# Reading Side-Chain Swaps in a Minibinder for a Streptomyces Kinase

Target, a Streptomyces kinase or possibly one domain of it: MAVVAGAGGGPDVAVLVGLQAAGKSTFYAQCLSDRYELVSKDLFPRGARNKQARQMRLVAEHLAAGRAVAVDNTNPSPQEWGPLVEAAHAHGATATAYWFPPDVAGSLRRNAAREGRDRVPDVGVLATCERLRRPSAADGFDAVHEVRFDGRGGFTVRP

Starting binder, 65 residues: LTQALRDAMRAYDLLVLPDDEDAFFRFLRSIGASEEVRAEAQALIDEGRDNEAVLLPIEYPRPGQ

Folding the sequences together gives this model.
């Protein structure tokens, strides 16, 4: 399944939206990494403060340089994605949502199998699920795609 | 869900998702967390152990839960 980039002539901000362990990082690696720089709060130093501000500075730096950027966090609601959509549009970029429909049992299972810093407590998956909303054009996104596992180690991406 | 579980989920939503330490401590006070529990939370946060700090409402639930 081909990944659909933003429609405009400028760079794109790809906002990944979904639970922990939903496949977001694997999707980035397989489908976006050849055209998108990566910003993820999980890559910031342990104990780092003001991770939101760091994310937004990195996003702005990529956009100012004309580079497309993918934001690989849970981004569950307008509180998280709103600043990203705003930043994209302020730089003449598009904002594209990649929606990973929630599979709570799957996320809990895959998360429990993780080691080290990647693993979160089950309450984290549950808390995220309660806030998770499906992104839409009404949220300011120029495109919204639904991403699912294809059962063969890859993904389907639907408009 | 039990109230203790809901409190831990709320704590996660305040401390980990937005990294809002002030809101997290205001929440702990609002649910009656003792000075000792709040000090434990601060020590964990100082060590970068936020995921453990948000579980304290389960270990020390509201009185009468």
């Amino acid at each position: 399944m081909a990944v659909v980039a933003g429609a405009g002539g400028g760079p794109d901000v790809a906002v990944l939206v979904g639970l922990q362990a939903a496949g977001k990082s694997t999707f980035y690696a397989q489908c976006l990494s050849d055209r998108y720089e990566l910003v993820s709060k999980d890559l910031f130093p342990r104990g780092a403060r003001n991770k939101q501000a760091r994310q937004m500075r990195l996003v702005a730096e990529h956009l100012a340089a004309g580079r497309a950027v993918a934001v690989d966090n849970t981004n569950p609601s307008p509180q998280e994605w709103g600043p990203l959509v705003e930043a994209a549009h302020a730089h003449g970029a598009t904002a594209t949502a990649y929606w990973f429909p929630p599979d709570v049992a799957g996320s809990l299972r895959r998360n429990a199998a993780r080691e080290g810093r990647d693993r979160v407590p089950d309450v984290g998956v549950l808390a995220t699920c309660e806030r998770l909303r499906r992104p839409s054009a009404a949220d300011g996104f120029d495109a919204v795609h639904e991403v699912r596992f294809d059962g063969r180690g890859g993904f389907t991406v639907r408009p | 869900l039990t109230q203790a579980l809901r409190d831990a989920m709320r704590a996660y939503d305040l401390l980990v998702l937005p990294d809002d330490e002030d809101a997290f401590f205001r929440f702990l006070r609002s649910i009656g967390a003792s000075e000792e529990v709040r000090a434990e939370a601060q020590a964990l946060i100082d060590e970068g152990r936020d995921n453990e700090a948000v579980l304290l409402p389960i270990e020390y639930p509201r009185p009468g839960q």

The site centers on a helical stretch of the target running from V123 to R131, with loop residues such as Q20, R46, R49 and P121 nearby. The binder's first helix lies against that stretch. All structures and binding effects here are computed, so however believable, none has been measured.

Each mutant is built on and compared with the working design, the best one so far. Swaps always name binder residues.

## L5→W and R6→Y

Binder L5 grazes target V123, and R6 has no lasting contact. What do two aromatics do here?

Prediction: Affinity is far lower, and no reliable pose emerges. The rings may crowd the helix, though either swap could be responsible.

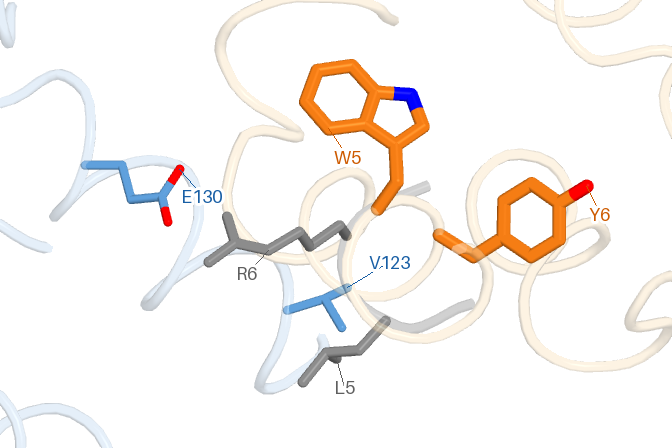
L5→W and R6→Y overlaid on the earlier pose near target V123 and E130, with old side chains gray, new ones orange and target residues blue. In every panel, a dashed line is a polar contact in that particular model; only those that persist from model to model count as bonds in the text.

## D13→W and L55→N

Binder D13 forms a salt bridge with target R131, while L55 brushes target P121 and V123. How does replacing both play out?

Prediction: The pair is expected to hurt badly, leaving the binder's placement uncertain. Losing a charge pair and losing a hydrophobic side chain are both plausible causes.

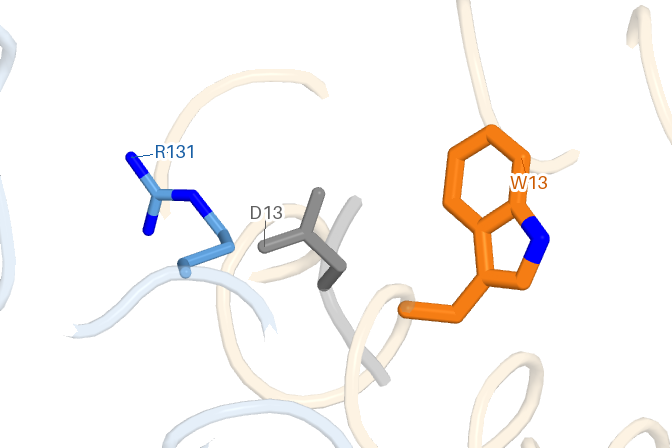
D13→W overlaid on the earlier pose beside target R131.

## E47→Q and L55→N

Binder E47 lightly touches target R46. What if it is neutralized alongside the same L55 swap?

Prediction: Binding is predicted to diminish sharply, with no dependable pose. L55→N is a suspect, being common to this mutant and the previous one, but it is never tested alone.

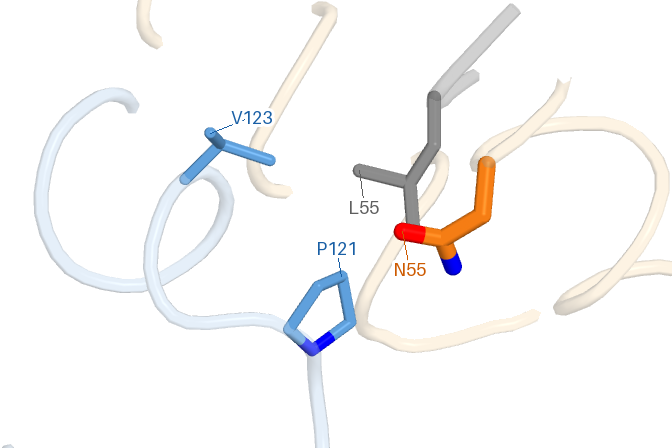
L55→N overlaid on the earlier pose near target P121 and V123.

## P63→A

Binder P63 sits in the C-terminal loop, with no steady hold on the target. Does alanine matter there?

Prediction: Affinity is higher, and this mutant becomes the working design. A63 makes no steady contact either, so the contacts leave the gain unexplained.

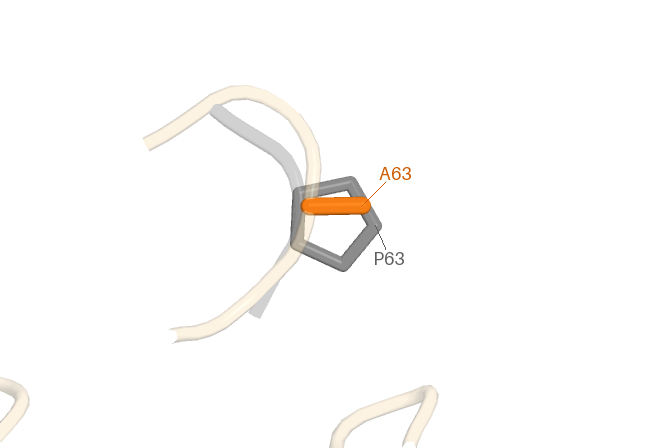
P63→A, with no target residue close enough to draw.

## M9→K and D13→W

Binder M9 rests against target V123, L126, A127 and E130, and D13 pairs with R131. What follows from lysine and tryptophan?

Prediction: Binding is expected to suffer greatly, and the model finds no convincing pose. Putting a charge on a mostly nonpolar patch while removing the salt bridge could explain it.

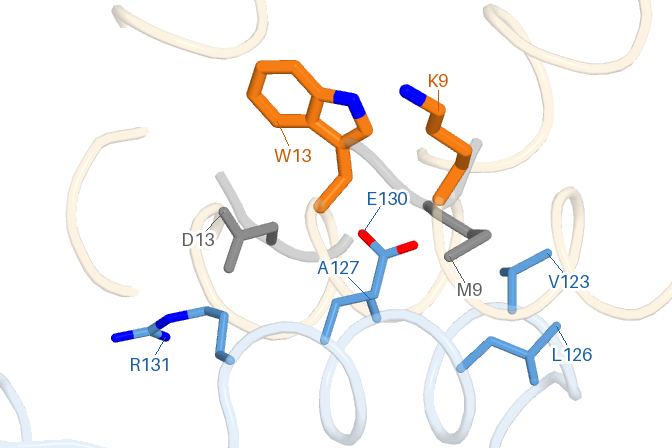
M9→K and D13→W overlaid on the earlier pose by target V123, L126, A127, E130 and R131.

## L5→V and E21→D

In the working design, binder L5 leans on target V123, while E21 in helix 2 has no stable partner. What happens when both are shortened?

Prediction: The swaps are predicted to boost binding, and both carry forward. V5 only skims V123, but D21 forms a salt bridge with target R49. That pairing may contribute, although neither swap is isolated.

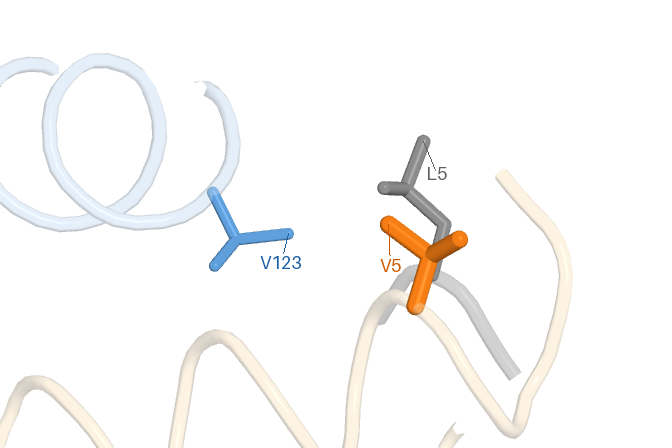
L5→V beside target V123.

## V37→M

Binder V37, in helix 3, makes no regular contact with the target. How does a longer side chain fare?

Prediction: Affinity is lower, so valine stays. M37 also lacks steady contact, so the cause may lie in the binder's own packing.

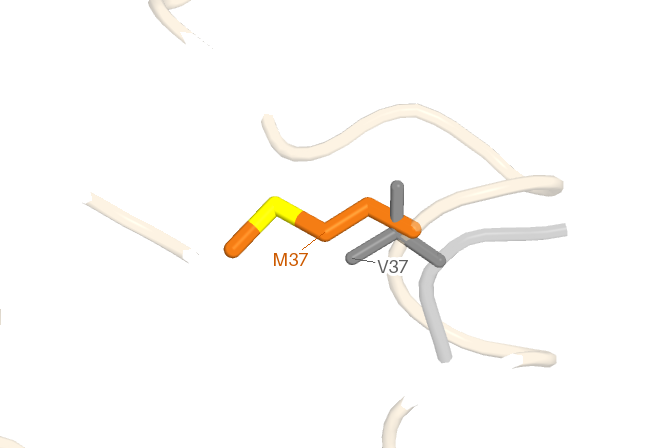
V37→M, with no target residue within drawing range.

## P18→G and D21→I

Binder P18, at the end of helix 1, grazes target Q79, and D21 pairs with target R49. What do glycine and isoleucine bring?

Prediction: Together they are expected to help, and both join the working design. I21 lies against target R49, G18 brushes R131, and binder L17 now contacts R131 too. Glycine may let the helix end settle differently, but the credit cannot be divided.

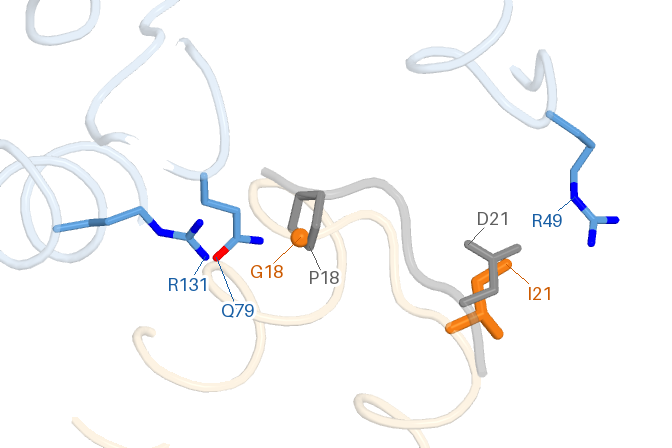
D21→I and P18→G near target R49, Q79 and R131.

## I21→E

Binder I21 nestles against target R49. What does a return to glutamate do?

Prediction: Affinity is essentially unchanged, and I21 is kept. E21 makes a salt bridge with that arginine, and binder L17 gains contact with target T128. Arginine offers both a hydrocarbon stem and a charged tip, which may be why either partner serves.

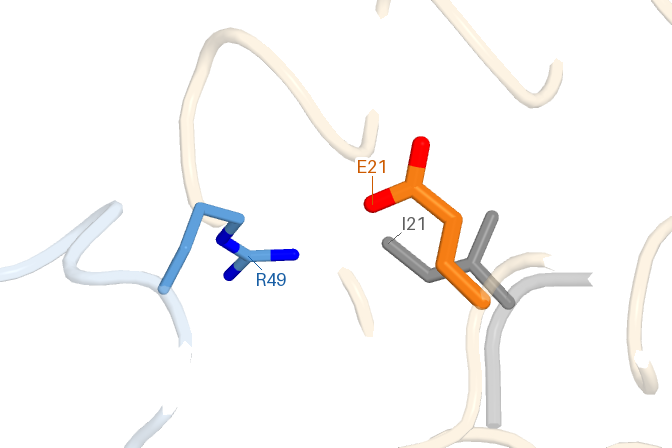
I21→E beside target R49.

## Y12→L and R49→V

Binder Y12 hydrogen-bonds to target Q20 and lies over P121, G124 and A127. The binder's own R49, in a loop, sits near the like-charged target R46. What if both become aliphatic?

Prediction: Affinity is much lower, with no trustworthy pose. Leucine lacks tyrosine's hydroxyl and flat ring, which may matter, but so may the lost arginine.

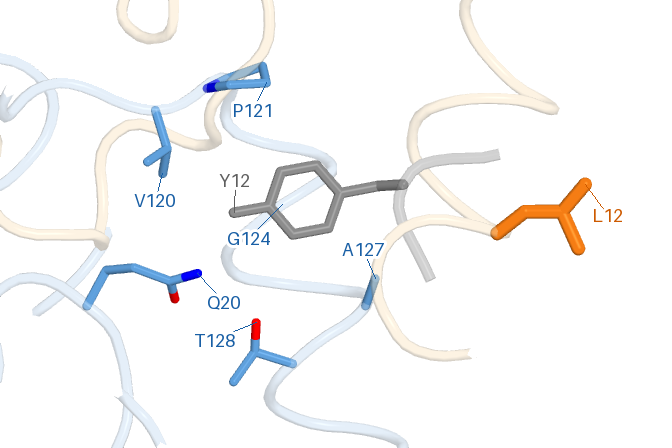
Y12→L overlaid on the earlier pose among target Q20, V120, P121, G124, A127 and T128.

## M9→F and G18→Y

Binder M9 covers the target patch around L126, and G18 just reaches target R131. How do rings fare at these positions?

Prediction: They are predicted to diminish binding greatly. F9 keeps methionine's partners, Y18 meets target Q79 and hydrogen-bonds to R131, and binder L17 reaches target P76 and E80. However, Y12 loses target P121 and the D13 salt bridge breaks, suggesting that the bulk displaces helix 1.

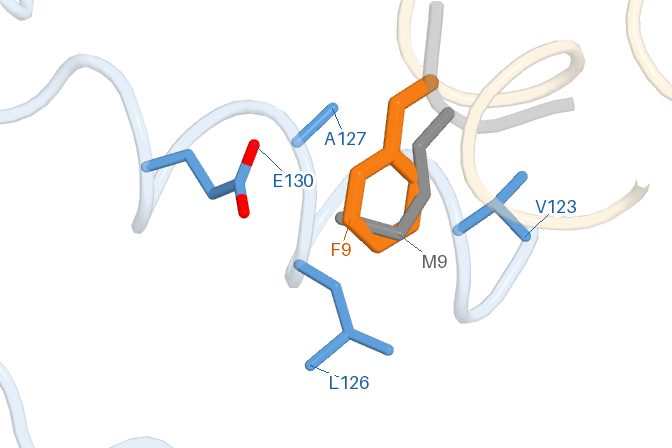
M9→F against target V123, L126, A127 and E130.

## D13→A and L17→D

Binder D13 holds target R131 through a salt bridge and a backbone hydrogen bond, and L17 rests against the same arginine. What if the acid moves one helical turn along?

Prediction: The move is expected to hurt. D17 does form a salt bridge with R131, but A13 makes no lasting contact. The new bridge apparently cannot replace the original acid and leucine together.

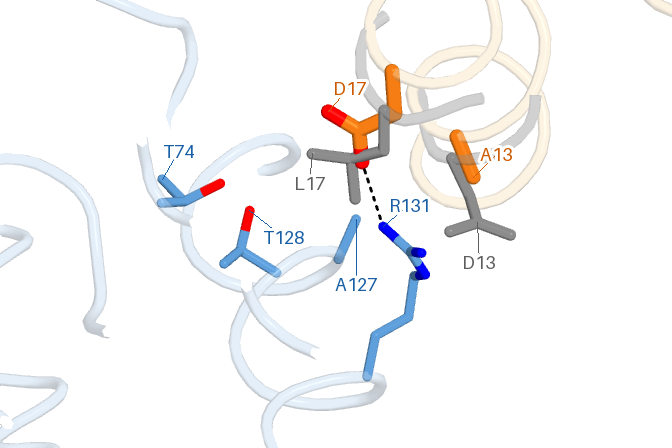
L17→D and D13→A near target T74, A127, T128 and R131.

## R49→Y

Binder R49 places a positive charge near target R46. What is the effect of an uncharged ring?

Prediction: Affinity falls steeply, and the pose becomes unreliable. The contacts do not explain this, since removing a like charge should ease repulsion.

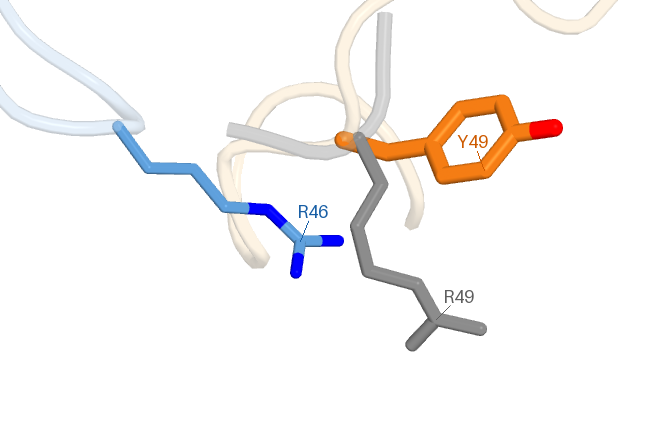
Binder R49→Y overlaid on the earlier pose near target R46.

## M9→Y

Binder M9 spans target V123, L126, A127 and E130. How does tyrosine compare as a lone swap?

Prediction: Binding is expected to be far weaker. Y9 touches the same residues, but binder L17 loses target R131. A flexible chain probably fits this helical surface better than a rigid ring, consistent with the F9 mutant.

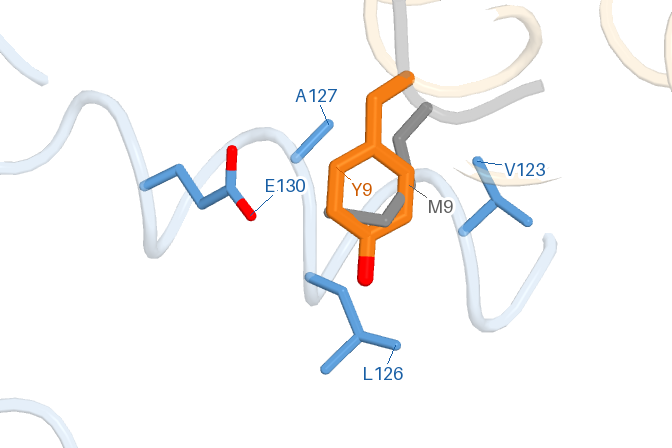
M9→Y against target V123, L126, A127 and E130.

## I58→L

Binder I58, in helix 4, makes glancing contact with target V123. Does its isomer behave differently?

Prediction: Affinity holds about level, and I58 remains. L58 has no steady target contact and binder L17 slips off target R131, suggesting that these contacts are dispensable here.

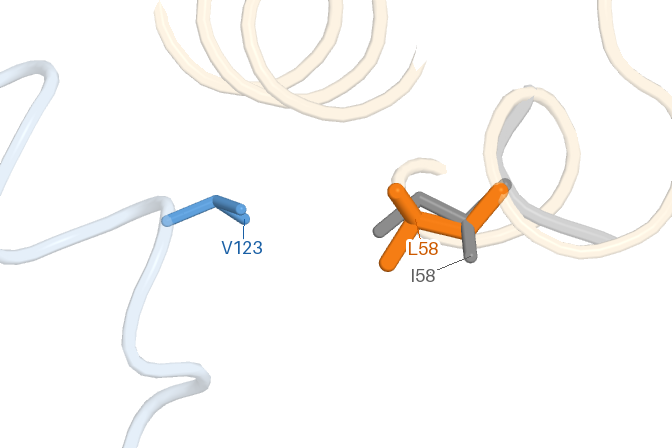
I58→L near target V123.

## Y12→E and V54→I

Binder Y12 links target Q20 with the P121, G124 and A127 surface, while V54 skims P121. What comes of an acid and a slightly larger hydrophobe?

Prediction: The combination is expected to hurt severely, and no credible pose is found. Glutamate seems a poor match for that nonpolar surface, though V54→I may share the blame.

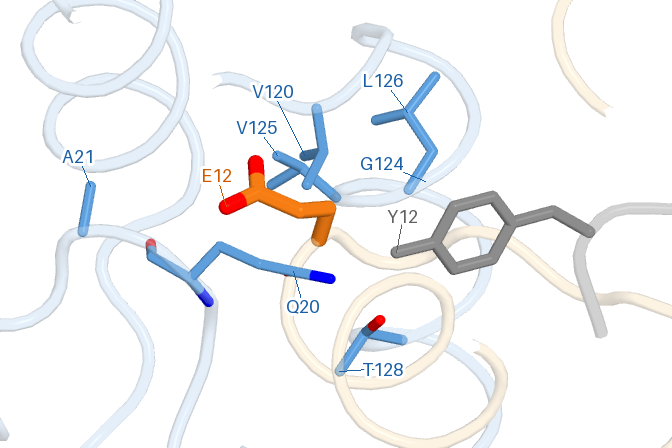
Y12→E overlaid on the earlier pose among target Q20, A21, V120, G124, V125, L126 and T128.

## L17→Y

Binder L17 sits against target R131. What does tyrosine's longer reach do?

Prediction: Affinity is lower. Y17 touches target P76, E80 and R131 and hydrogen-bonds to E80, yet binder Y12 loses target A127 and binder L55 loses target P121. The gains at the rim seem to come at the center's expense.

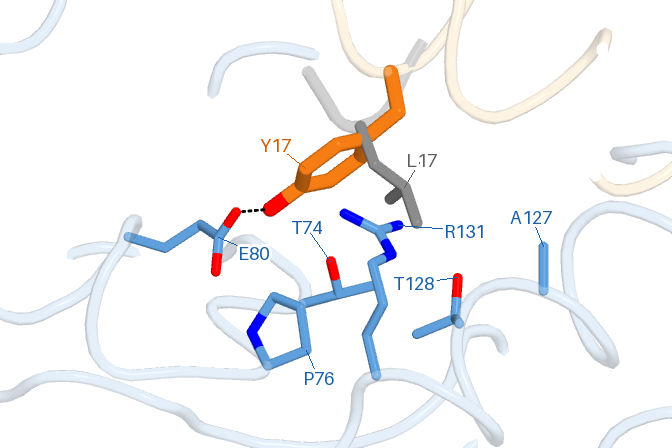
L17→Y near target T74, P76, E80, A127, T128 and R131.

## R49→E

Binder R49 lies close to the positive target R46. What does reversing its charge do?

Prediction: The swap is predicted to diminish binding drastically, leaving no well-defined pose. Charge pairing cannot account for this. Since the valine and tyrosine mutants also lose their poses, arginine may support the binder's own loop structure.

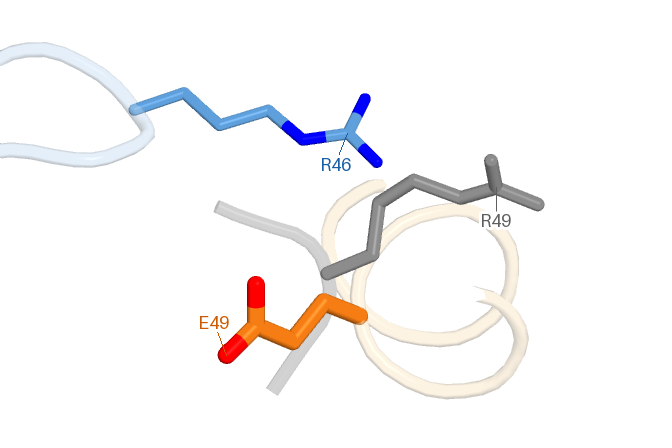
Binder R49→E overlaid on the earlier pose near target R46.

## A8→F and D13→A

Binder A8 fits against target V123, and D13 engages target R131. What if one grows while the other shrinks?

Prediction: Affinity is far lower, without a secure pose. The earlier A13 mutant keeps its pose, so crowding by F8 is a reasonable suspect, although that mutant also has D17 to pair with R131.

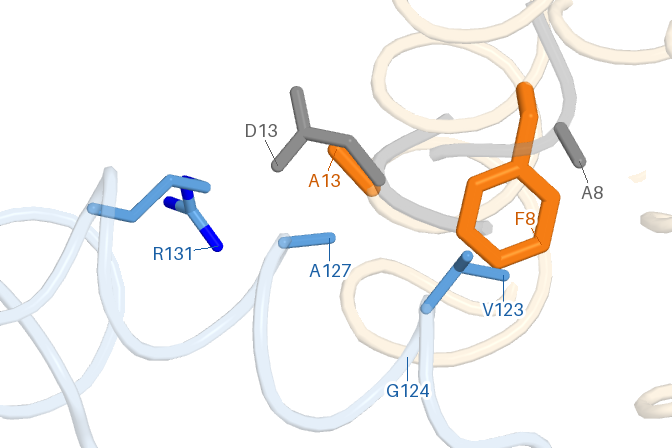
A8→F and D13→A near target V123, G124, A127 and R131.

## What the predictions favor

The best design carries L5→V, P18→G, E21→I and P63→A. Its predicted affinity is far higher than at the start, and its interface is modelled with confidence.

Final sequence: LTQAVRDAMRAYDLLVLGDDIDAFFRFLRSIGASEEVRAEAQALIDEGRDNEAVLLPIEYPRAGQ

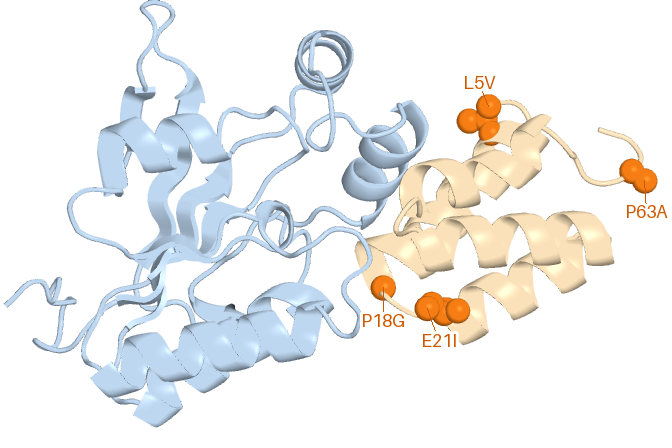
The final complex, with the target pale blue, the binder pale orange and side chains that differ from the start as orange spheres.

The predictions favor a first helix that fits closely against the target. That means a small binder residue at 8 beside target V123, flexible methionine at 9 over L126 and A127, and tyrosine at 12 covering P121 and G124 while bonding to Q20. Target R131 is well served by aspartate at 13 with leucine at 17. The evidence for positions 8, 12 and 13 comes only from paired swaps.

Around that core, target R49 accepts isoleucine or glutamate at binder position 21. Binder N51 and L55 flank target P121, while binder E52 and the G48 backbone engage target R46.

The predictions argue against aromatics at 9 or 17, replacing binder R49 despite its like-charged neighbor, and, less certainly, a polar residue at 55. Extra contacts at the rim are not favored when they loosen the central fit.